A binder at this site on the DUF1579 domain-containing protein had to cover a chemically mixed surface made mostly of β-strands. Glutamates and arginines, which are costly to bury without a partner, lay among threonines and hydrophobic side chains, and backbone groups offered hydrogen bonds of their own. The binder was an antibody Fv. None of its versions was made or assayed, and every structure and binding effect here is a prediction.

Target sequence: MDLYGWLVGSWEMQTVRHLDDGTTEESTGEIHFGWVLEGRAIQDIWIRPKRPAPSTMYGTTLRIFDPGIGGWHIIWSDPLNQDYSRQIGRAEGKDIVQVGEDSRGLKARWRFTEITADSFHWIGEERPSDSDPWQITYEHFARRTGP

Starting Fv: VH: EVQLVESGGGLIQPGGSLRLSCVVSGFNVSSYTISWIRQAPGKGLEWVSVIGYGDRTLYADSVKGRFTISRDSSQNTLYLQMNSLRAEDTAVYYCARLIIFLDAWGQGTLVTVSS VL: DIQMTQSPSPLSASVGDRVTITCQASQDIEISLNWYQQKPGKAPKLLIHDADTLQAGVPSRFSGSGSGTDFTFTISSLQPEDIATYYCQQQYRTRYTFGGGTKVEIK

Folding the sequences together gives this model.
Amino acid sequence: MDLYGWLVGSWEMQTVRHLDDGTTEESTGEIHFGWVLEGRAIQDIWIRPKRPAPSTMYGTTLRIFDPGIGGWHIIWSDPLNQDYSRQIGRAEGKDIVQVGEDSRGLKARWRFTEITADSFHWIGEERPSDSDPWQITYEHFARRTGP
Amino acid sequence: EVQLVESGGGLIQPGGSLRLSCVVSGFNVSSYTISWIRQAPGKGLEWVSVIGYGDRTLYADSVKGRFTISRDSSQNTLYLQMNSLRAEDTAVYYCARLIIFLDAWGQGTLVTVSS
Amino acid sequence: DIQMTQSPSPLSASVGDRVTITCQASQDIEISLNWYQQKPGKAPKLLIHDADTLQAGVPSRFSGSGSGTDFTFTISSLQPEDIATYYCQQQYRTRYTFGGGTKVEIK
Repeated sequence: MDLYGWLVGSWEMQTVRHLDDGTTEESTGEIHFGWVLEGRAIQDIWIRPKRPAPSTMYGTTLRIFDPGIGGWHIIWSDPLNQDYSRQIGRAEGKDIVQVGEDSRGLKARWRFTEITADSFHWIGEERPSDSDPWQITYEHFARRTGP
Repeated sequence: EVQLVESGGGLIQPGGSLRLSCVVSGFNVSSYTISWIRQAPGKGLEWVSVIGYGDRTLYADSVKGRFTISRDSSQNTLYLQMNSLRAEDTAVYYCARLIIFLDAWGQGTLVTVSS
Repeated sequence: DIQMTQSPSPLSASVGDRVTITCQASQDIEISLNWYQQKPGKAPKLLIHDADTLQAGVPSRFSGSGSGTDFTFTISSLQPEDIATYYCQQQYRTRYTFGGGTKVEIK
């Protein structure tokens, strides 16, 4: 039920984009989580790079629990890039796994791993179909900066 | 407590081989990107190699084809296999987690390549 | 690879002096520039990440600035414990690269 409540507050992150040639491109980020809808949902504001640098991504995620499916609806919106997607989030051991499709129709898996009160490691993967292996696209290494 | 401890350095002749070890505690060696960084005596820092998610590896051009980075989760240890050593490989070798919020370095191990 | 050019090297100053070190990247690296301190016989220690953000526990006399290709590291009032070699490092793209270092000495 309260799968995401530990995220409430502010975070800084190192963002790692995995390129096709095996190299990485890195940037900064910040993300701010809060309860909305009188505690019925958690929302984030995700900004990349970290301010005051000019943003190349500025979006929001709404996460809403649905007892009918035993999971969380996840709705990502980034108007800077016109990037919109939907996922379903659930616990997997100590991790959180969020699965759906990206705006291009590729299968996407977003995981919160290595979770502590003040840190997490986020891993983004994609695949063309259920029969293809997951390929990493992004990682975020996060540290809490405020309540 | 996060700790990285390098070992395996020593004196070796040109053309020889050494394997460096970095024993990690306080985190799982396979959960994070970890690099080897070297510093020749009296010189600056030079990035050598990295192993990351899914055991993806990259190497500096100066060592590519001669050095191999690897890790073993069961021993929580990072390795650097160094083959065909040259005099210019003489340096203190550090293992480091170069993740800004989790930056951590070992104390280094000296490799001397000399006739 | 992204080349990092650091100056001056070396640098001598008196206790209490303002010390300024510059670093120039061979291409635009946004703000992905770190500053390390290395004391003799020790591993490097990260002081500043993302050009201007101090690591926890780093004294406020240390500061950084810049974006794009030109970056500056400043010690506002040099203390005896600040004798070290300082390195800039780009973390914009693997393969990470370091500046040549600036050895700071007390006159």

H: and L: mark the Fv's heavy and light chains, and unprefixed residues belong to the target. Numbering is sequential along each chain. Each trial applied one or more swaps to the incumbent, the best design up to that point, and was compared with it.

Trial 1 made H:p.Tyr32Trp in CDR-H1 and was predicted to be severely damaging. H:Tyr32 had rested against Phe141, but with tryptophan the Fv could not be placed reliably on the target. A larger aromatic ring is a chemically reasonable partner for phenylalanine, so the contacts did not explain the result. The starting design remained the incumbent.

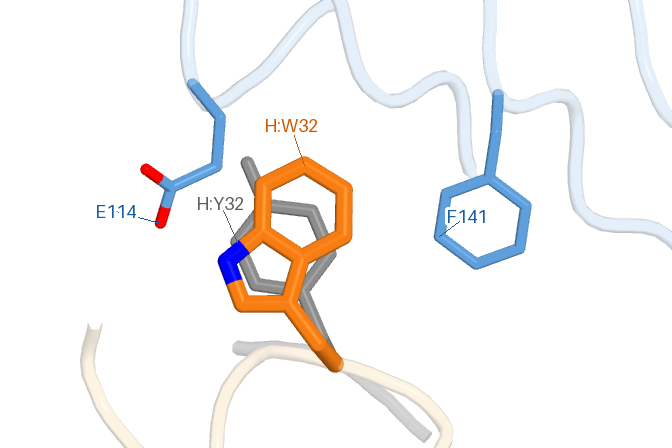
H:p.Tyr32Trp near Glu114 and Phe141, with the old side chain in gray, the new one in orange and target residues in blue. Throughout, dashed lines are the polar contacts of just the one model drawn; the discussion ignores those that don't recur across predictions.

Trial 2 combined L:p.Ser32Tyr + L:p.Asp50Gln + L:p.Thr94Leu, for a large predicted loss. L:Ser32 had only grazed Glu26 and Ser27, L:Asp50 had lain against Thr28 and formed a salt bridge with Lys50, and L:Thr94 had hydrogen-bonded to Thr24. No trustworthy complex emerged. Added bulk, lost charge or the missing hydroxyl could each have contributed, and all were discarded.

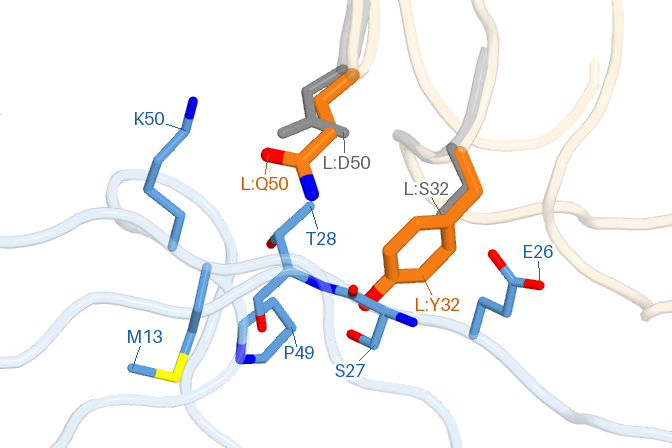
L:p.Asp50Gln and L:p.Ser32Tyr, laid onto the earlier design's pose, with Glu26, Ser27, Thr28 and Lys50.

In trial 3, L:p.Tyr96Phe made the modelled interaction much weaker. This CDR-L3 tyrosine had both leaned on Glu26 and hydrogen-bonded to it, whereas the variant had no dependable placement. Phenylalanine lacks only the hydroxyl, which suggested that the carboxylate needed a donor here. Tyrosine stayed.

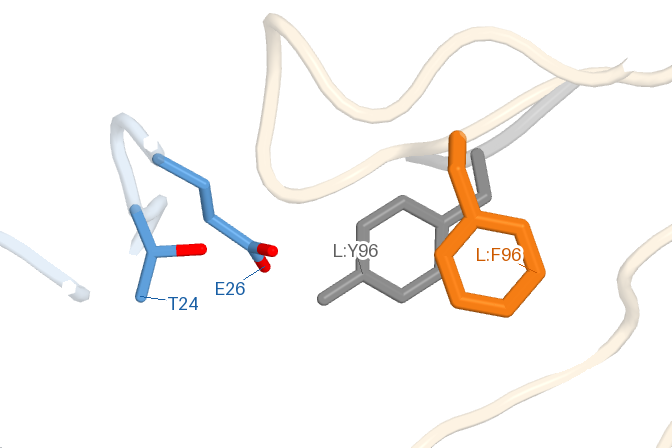
L:p.Tyr96Phe, laid onto the earlier design's pose, beside Thr24 and Glu26.

With L:p.Gln91Pro, trial 4 was predicted to bind far more weakly. L:Gln91, in CDR-L3, had made only marginal contact with Gln14 and Glu26, yet its replacement left the binding geometry uncertain. Proline removes the side-chain amide and constrains the backbone, which may have disturbed a loop whose next residue, L:Tyr92, paired with the Glu26 backbone. The swap was dropped.

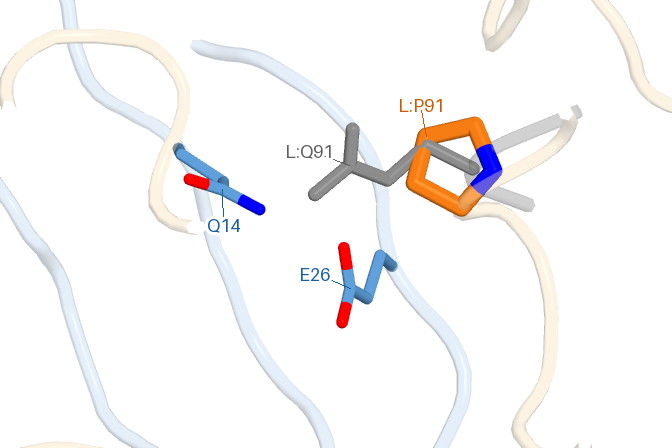
L:p.Gln91Pro beside Gln14 and Glu26.

Trial 5 introduced L:p.Thr94Ser, a predicted gain. Serine preserved threonine's hydrogen bonding to Thr24, including the backbone-to-backbone pairing, and H:Tyr53 picked up contact with Glu125. Shedding a methyl group while keeping the hydroxyl may have let CDR-L3 settle more easily against the strand, although the unchanged local contacts offered no direct explanation. This became the incumbent.

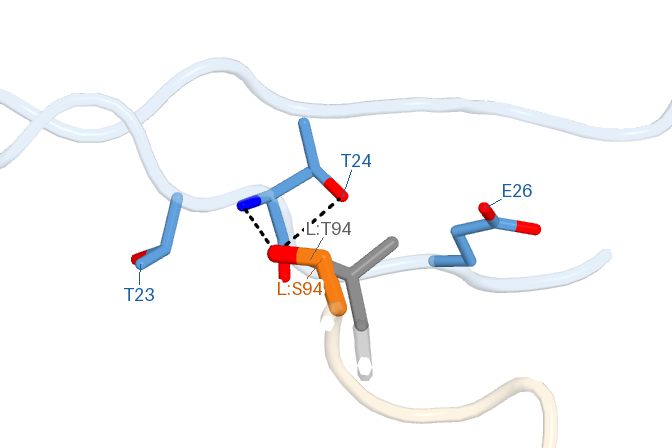
L:p.Thr94Ser with Thr23, Thr24 and Glu26.

Trial 6, H:p.Ser31Phe + H:p.Ile100Phe + L:p.Gln91Gly, was predicted to be highly damaging. In the incumbent, H:Ser31 hydrogen-bonded to Glu114 and, through its backbone, to His121. H:Ile100 lay against Gln14 with a backbone hydrogen bond, and L:Gln91 now hydrogen-bonded to Glu26. The variant found no convincing fit. It had lost donors for both glutamates and gained bulky rings, so the cause could not be isolated, and nothing was kept.

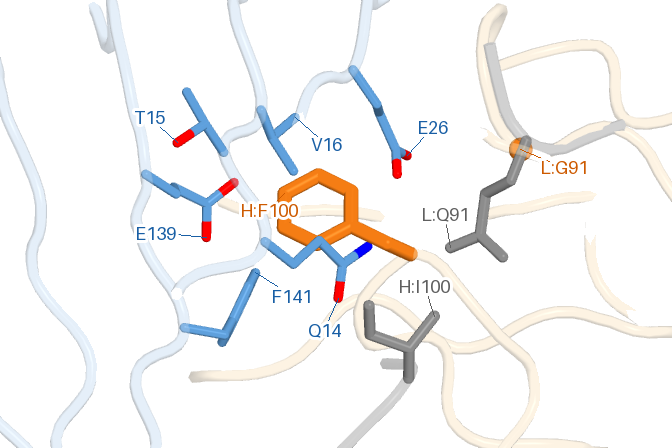
H:p.Ile100Phe and L:p.Gln91Gly, laid onto the earlier design's pose, with Gln14, Val16, Glu26 and Phe141.

Trial 7 tested L:p.Gln91Asn alone, and the predicted loss was large. Glutamine had lain along Glu26 and hydrogen-bonded to it, while asparagine gave no reliable complex. The same amide on a chain one methylene shorter probably could not reach the carboxylate. Glutamine was retained.

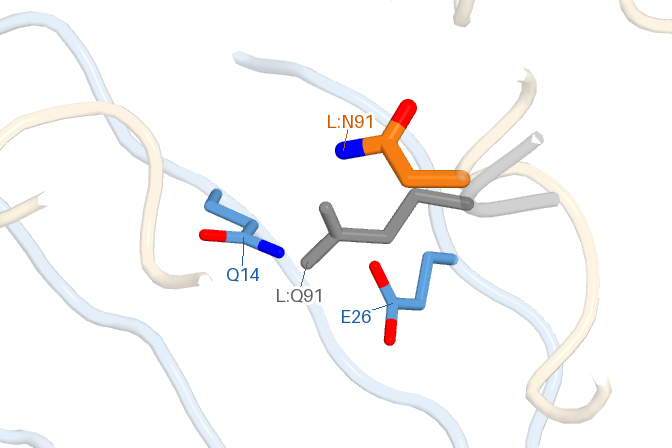
L:p.Gln91Asn near Gln14 and Glu26.

The modelled interaction got weaker with H:p.Leu98Pro in trial 8. Both residues at this CDR-H3 position merely brushed Gln14, and L:Tyr96 even gained a hydrogen bond to Thr24, so direct contacts did not account for the loss. Proline may have strained the loop or removed support from within the Fv. The incumbent stood.

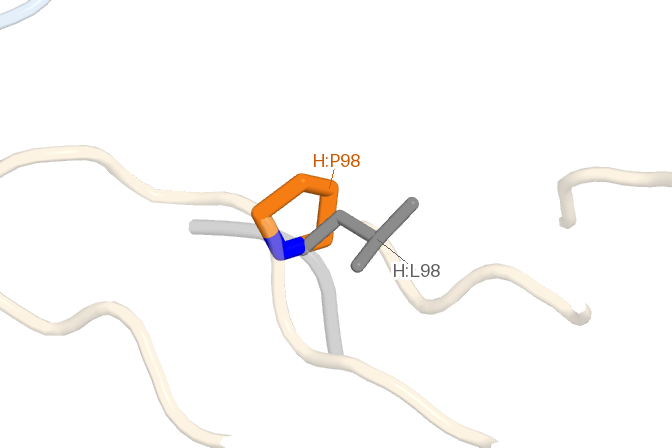
H:p.Leu98Pro, with no target residue close enough to be drawn.

Trial 9 made H:p.Thr33His, which was predicted to be advantageous. Threonine at this CDR-H1 position had no lasting contact with the target, whereas histidine reached Phe141. L:Asp50 also gained a hydrogen bond to Thr28 and recovered the salt bridge to Lys50 seen in the starting design. The imidazole plausibly filled unused space beside the phenyl ring, and it joined L:Ser94 in the new incumbent.

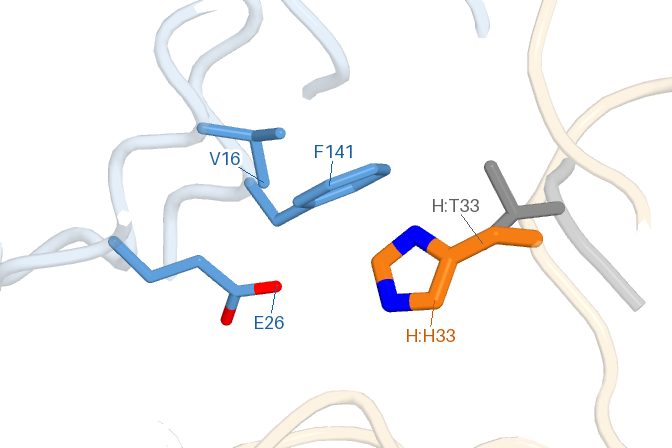
H:p.Thr33His with Val16, Glu26 and Phe141.

For H:p.Leu58Asn + H:p.Ile100Val + L:p.Gln91Asn, trial 10 predicted much weaker binding. H:Leu58, in CDR-H2, had rested on Thr23, but asparagine only skimmed Gly22 and Thr23. H:Val100 kept isoleucine's packing and backbone hydrogen bond with Gln14. L:Asn91 lost the hydrogen bond to Glu26, supporting the idea that it was too short. Given trial 7, that swap was the leading suspect, though the others were not cleared. The set was rejected.

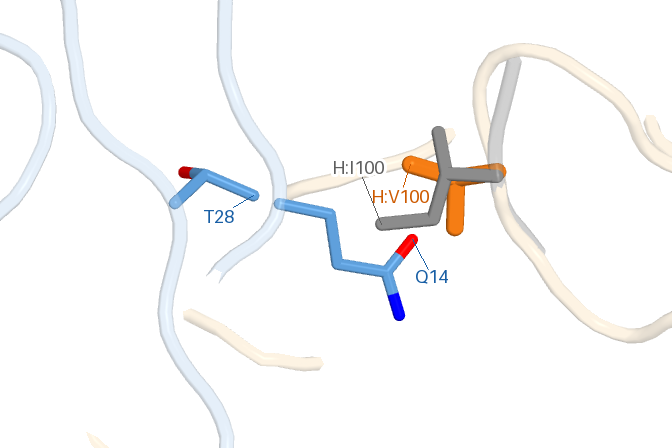
H:p.Ile100Val beside Gln14 and Thr28.

Trial 11, H:p.Ile100Pro, brought a predicted loss. Isoleucine's close contact and backbone hydrogen bond with Gln14 gave way to a faint touch, as might be expected of a residue with no backbone NH. The L:Asp50 salt bridge to Lys50 also disappeared. H:His33 gained a hydrogen bond to Glu139, H:Phe101 met Gln14 and L:Tyr92 met Glu25, but these apparently did not compensate. Isoleucine remained.

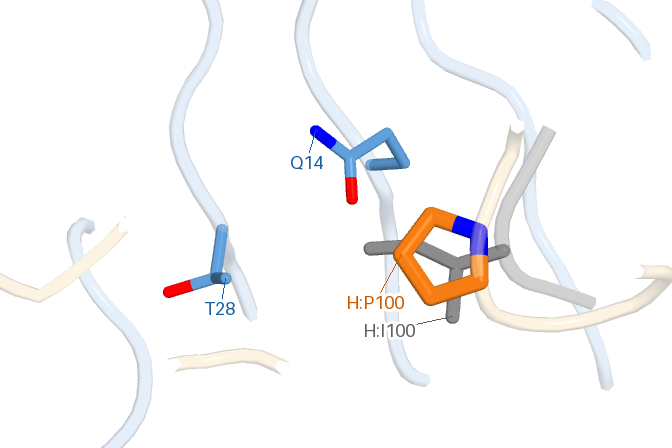
H:p.Ile100Pro beside Gln14 and Thr28.

In trial 12, L:p.Tyr96Asn was predicted to bind more weakly. Tyrosine's packing and hydrogen bond with Glu26 dwindled to a glancing contact, although L:Asp50 gained packing against Lys50. Together with trial 3, this implied that the position needed both reach and a donor: phenylalanine had the ring without the hydroxyl, and asparagine the polarity without the length. The swap was not adopted.

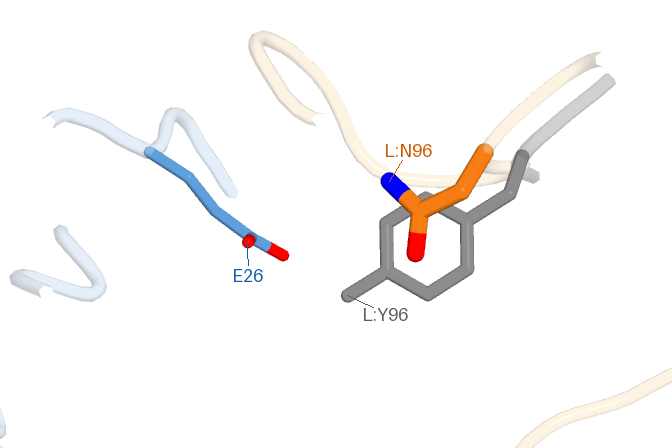
L:p.Tyr96Asn beside Glu26.

Trial 13 joined H:p.Tyr32Trp + H:p.Arg56Met + H:p.Leu102Phe, and the modelled interaction got stronger. H:Trp32 sat against Phe141 as tyrosine had. H:Arg56, which initially hydrogen-bonded to His18 and the Leu19 backbone, was by now resting on Ile136; methionine gave that up and only brushed His18, Gly22 and Thr24. H:Leu102 had made no persistent target contact, but phenylalanine spread across Ser119, Phe141, Ala142 and Arg143. H:His33 added packing and a hydrogen bond with Glu139, while H:Tyr53 gained contact with His121 and lost its hydrogen bond to Glu125.

The surface newly covered by H:Phe102 was a plausible source of the gain, but no swap could be credited alone. Tryptophan had been damaging in trial 1, so its effect seemed to depend on its surroundings. All three swaps entered the incumbent.

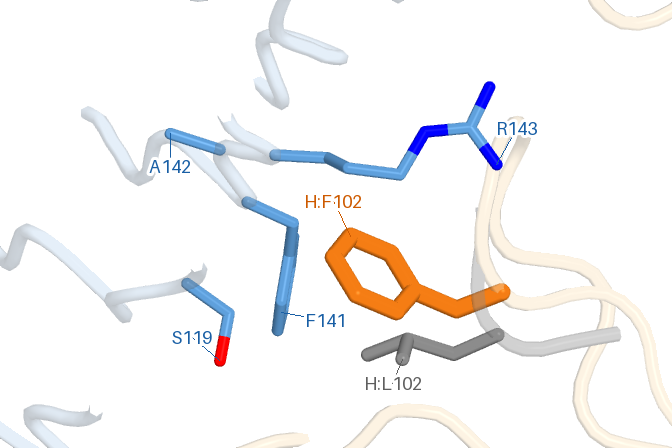
H:p.Leu102Phe with Ser119, Phe141, Ala142 and Arg143.

Trial 14 made H:p.Tyr53Thr + H:p.Phe101Tyr + L:p.Arg93Val, with a large predicted loss. H:Tyr53, in CDR-H2, had hydrogen-bonded to Arg111 and covered His121, Ile123 and Ile136. H:Phe101 had nestled among Glu12, Met13, Thr28 and Arg143, and L:Arg93 had lain against Leu19 and formed a salt bridge with Glu25. The variant could not be positioned with confidence. Losing a ring, adding a hydroxyl in a close-packed spot or removing the charge might each have mattered. None was carried forward.

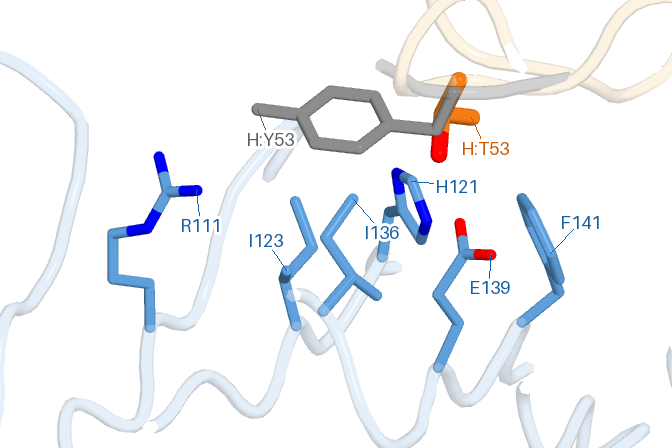
H:p.Tyr53Thr, laid onto the earlier design's pose, with Arg111, His121, Ile123 and Ile136.

H:p.Tyr53Gly + H:p.Phe102Tyr + L:p.Tyr92Glu was predicted to be severely damaging in trial 15, and no credible arrangement of the complex resulted. Glycine left no side chain to cover Ile123 and Ile136, and H:Tyr102 brought a hydroxyl to the patch around Phe141. L:Tyr92 had bonded to Glu26 through its backbone, which glutamate could also do, but a negative charge near Glu25 and Glu26 may have been repelled. These effects were inseparable, and the incumbent was unchanged.

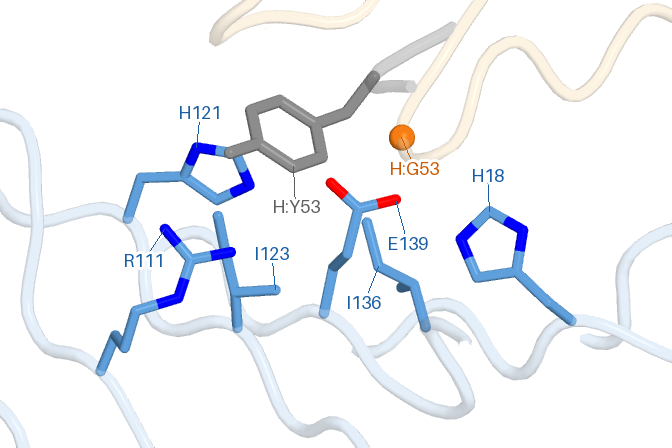
H:p.Tyr53Gly with Arg111, His121, Ile123 and Ile136.

In trial 16, H:p.Tyr53His + L:p.Asp50His + L:p.Gln91Arg left the modelled interaction far weaker. H:His53 still covered Ile123 and Ile136 but lost the hydrogen bond to Arg111 and the contact with His121. L:His50 touched Thr28 without aspartate's hydrogen bond, and H:Ile100 lost contact with that threonine. L:Arg91 replaced glutamine's hydrogen bond to Glu26 with a salt bridge. That pairing did not rescue the combination, which was set aside.

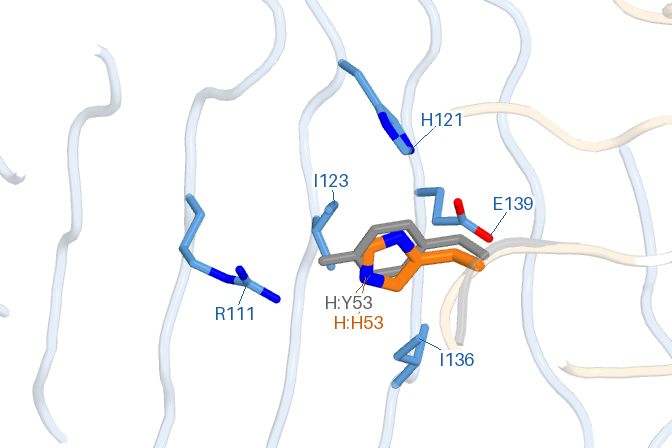
H:p.Tyr53His with Arg111, His121, Ile123 and Ile136.

Trial 17 tried H:p.Trp32Tyr + H:p.Gly54Arg + H:p.Phe102Glu and was predicted to bind more weakly. H:Tyr32 maintained contact with Phe141. H:Gly54 had scarcely reached Ile136; arginine formed a salt bridge with Glu125 and a hydrogen bond to the Trp134 backbone, but came close to the like charges of Arg109 and Arg111. H:Glu102 held none of phenylalanine's contacts, although H:Phe101 took up Phe141 and Ala142. Packing was also lost between H:His33 and Glu139, H:Tyr53 and His121, and H:Ile99 and Gln14. Repulsion and reduced coverage probably outweighed the new bonds, and the incumbent held.

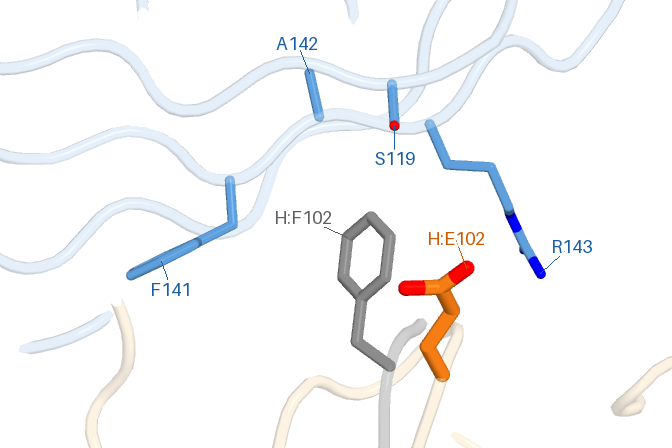
H:p.Phe102Glu with Ser119, Phe141, Ala142 and Arg143.

The best design overall came from trial 13 and carried H:p.Tyr32Trp + H:p.Thr33His + H:p.Arg56Met + H:p.Leu102Phe + L:p.Thr94Ser. It was predicted to bind much more tightly than the starting Fv, with a confidently modelled interface.

Final Fv: VH: EVQLVESGGGLIQPGGSLRLSCVVSGFNVSSWHISWIRQAPGKGLEWVSVIGYGDMTLYADSVKGRFTISRDSSQNTLYLQMNSLRAEDTAVYYCARLIIFFDAWGQGTLVTVSS VL: DIQMTQSPSPLSASVGDRVTITCQASQDIEISLNWYQQKPGKAPKLLIHDADTLQAGVPSRFSGSGSGTDFTFTISSLQPEDIATYYCQQQYRSRYTFGGGTKVEIK

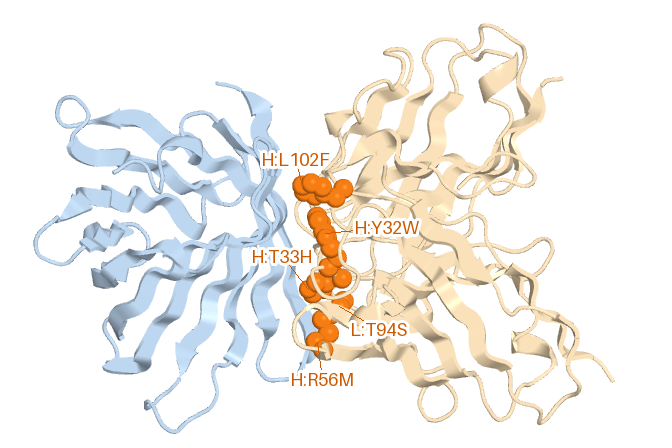
The whole final complex, with the target in pale blue, the binder in pale orange and side chains that differ from the start as orange spheres.

Taken together, the predictions favored rings and hydrophobic side chains around Phe141, supplied by H:Trp32, H:His33, H:Ile99 and H:Phe102, with H:Phe101 covering the nearby Met13 and Arg143. H:Tyr53 suited the Ile123 and Ile136 patch while reaching Arg111, though its replacements were only tried alongside other swaps. The glutamates were matched by donors or positive charge: H:Ser31 for Glu114, H:His33 for Glu139, L:Arg93 for Glu25 and, with the clearest evidence, the long side chains of L:Gln91 and L:Tyr96 for Glu26. Backbone hydrogen bonds from H:Ile100, L:Tyr92 and L:Ser94 completed the interface, with a small hydroxyl-bearing side chain preferred opposite Thr24.

The predictions disfavored shortening or removing the donors at Glu26, and placing proline at H:Leu98, H:Ile100 or L:Gln91. More tentatively, since the evidence came from combined swaps, they argued against shrinking H:Tyr53, replacing H:Phe102 with an acid, or bringing positive charge close to Arg109 and Arg111.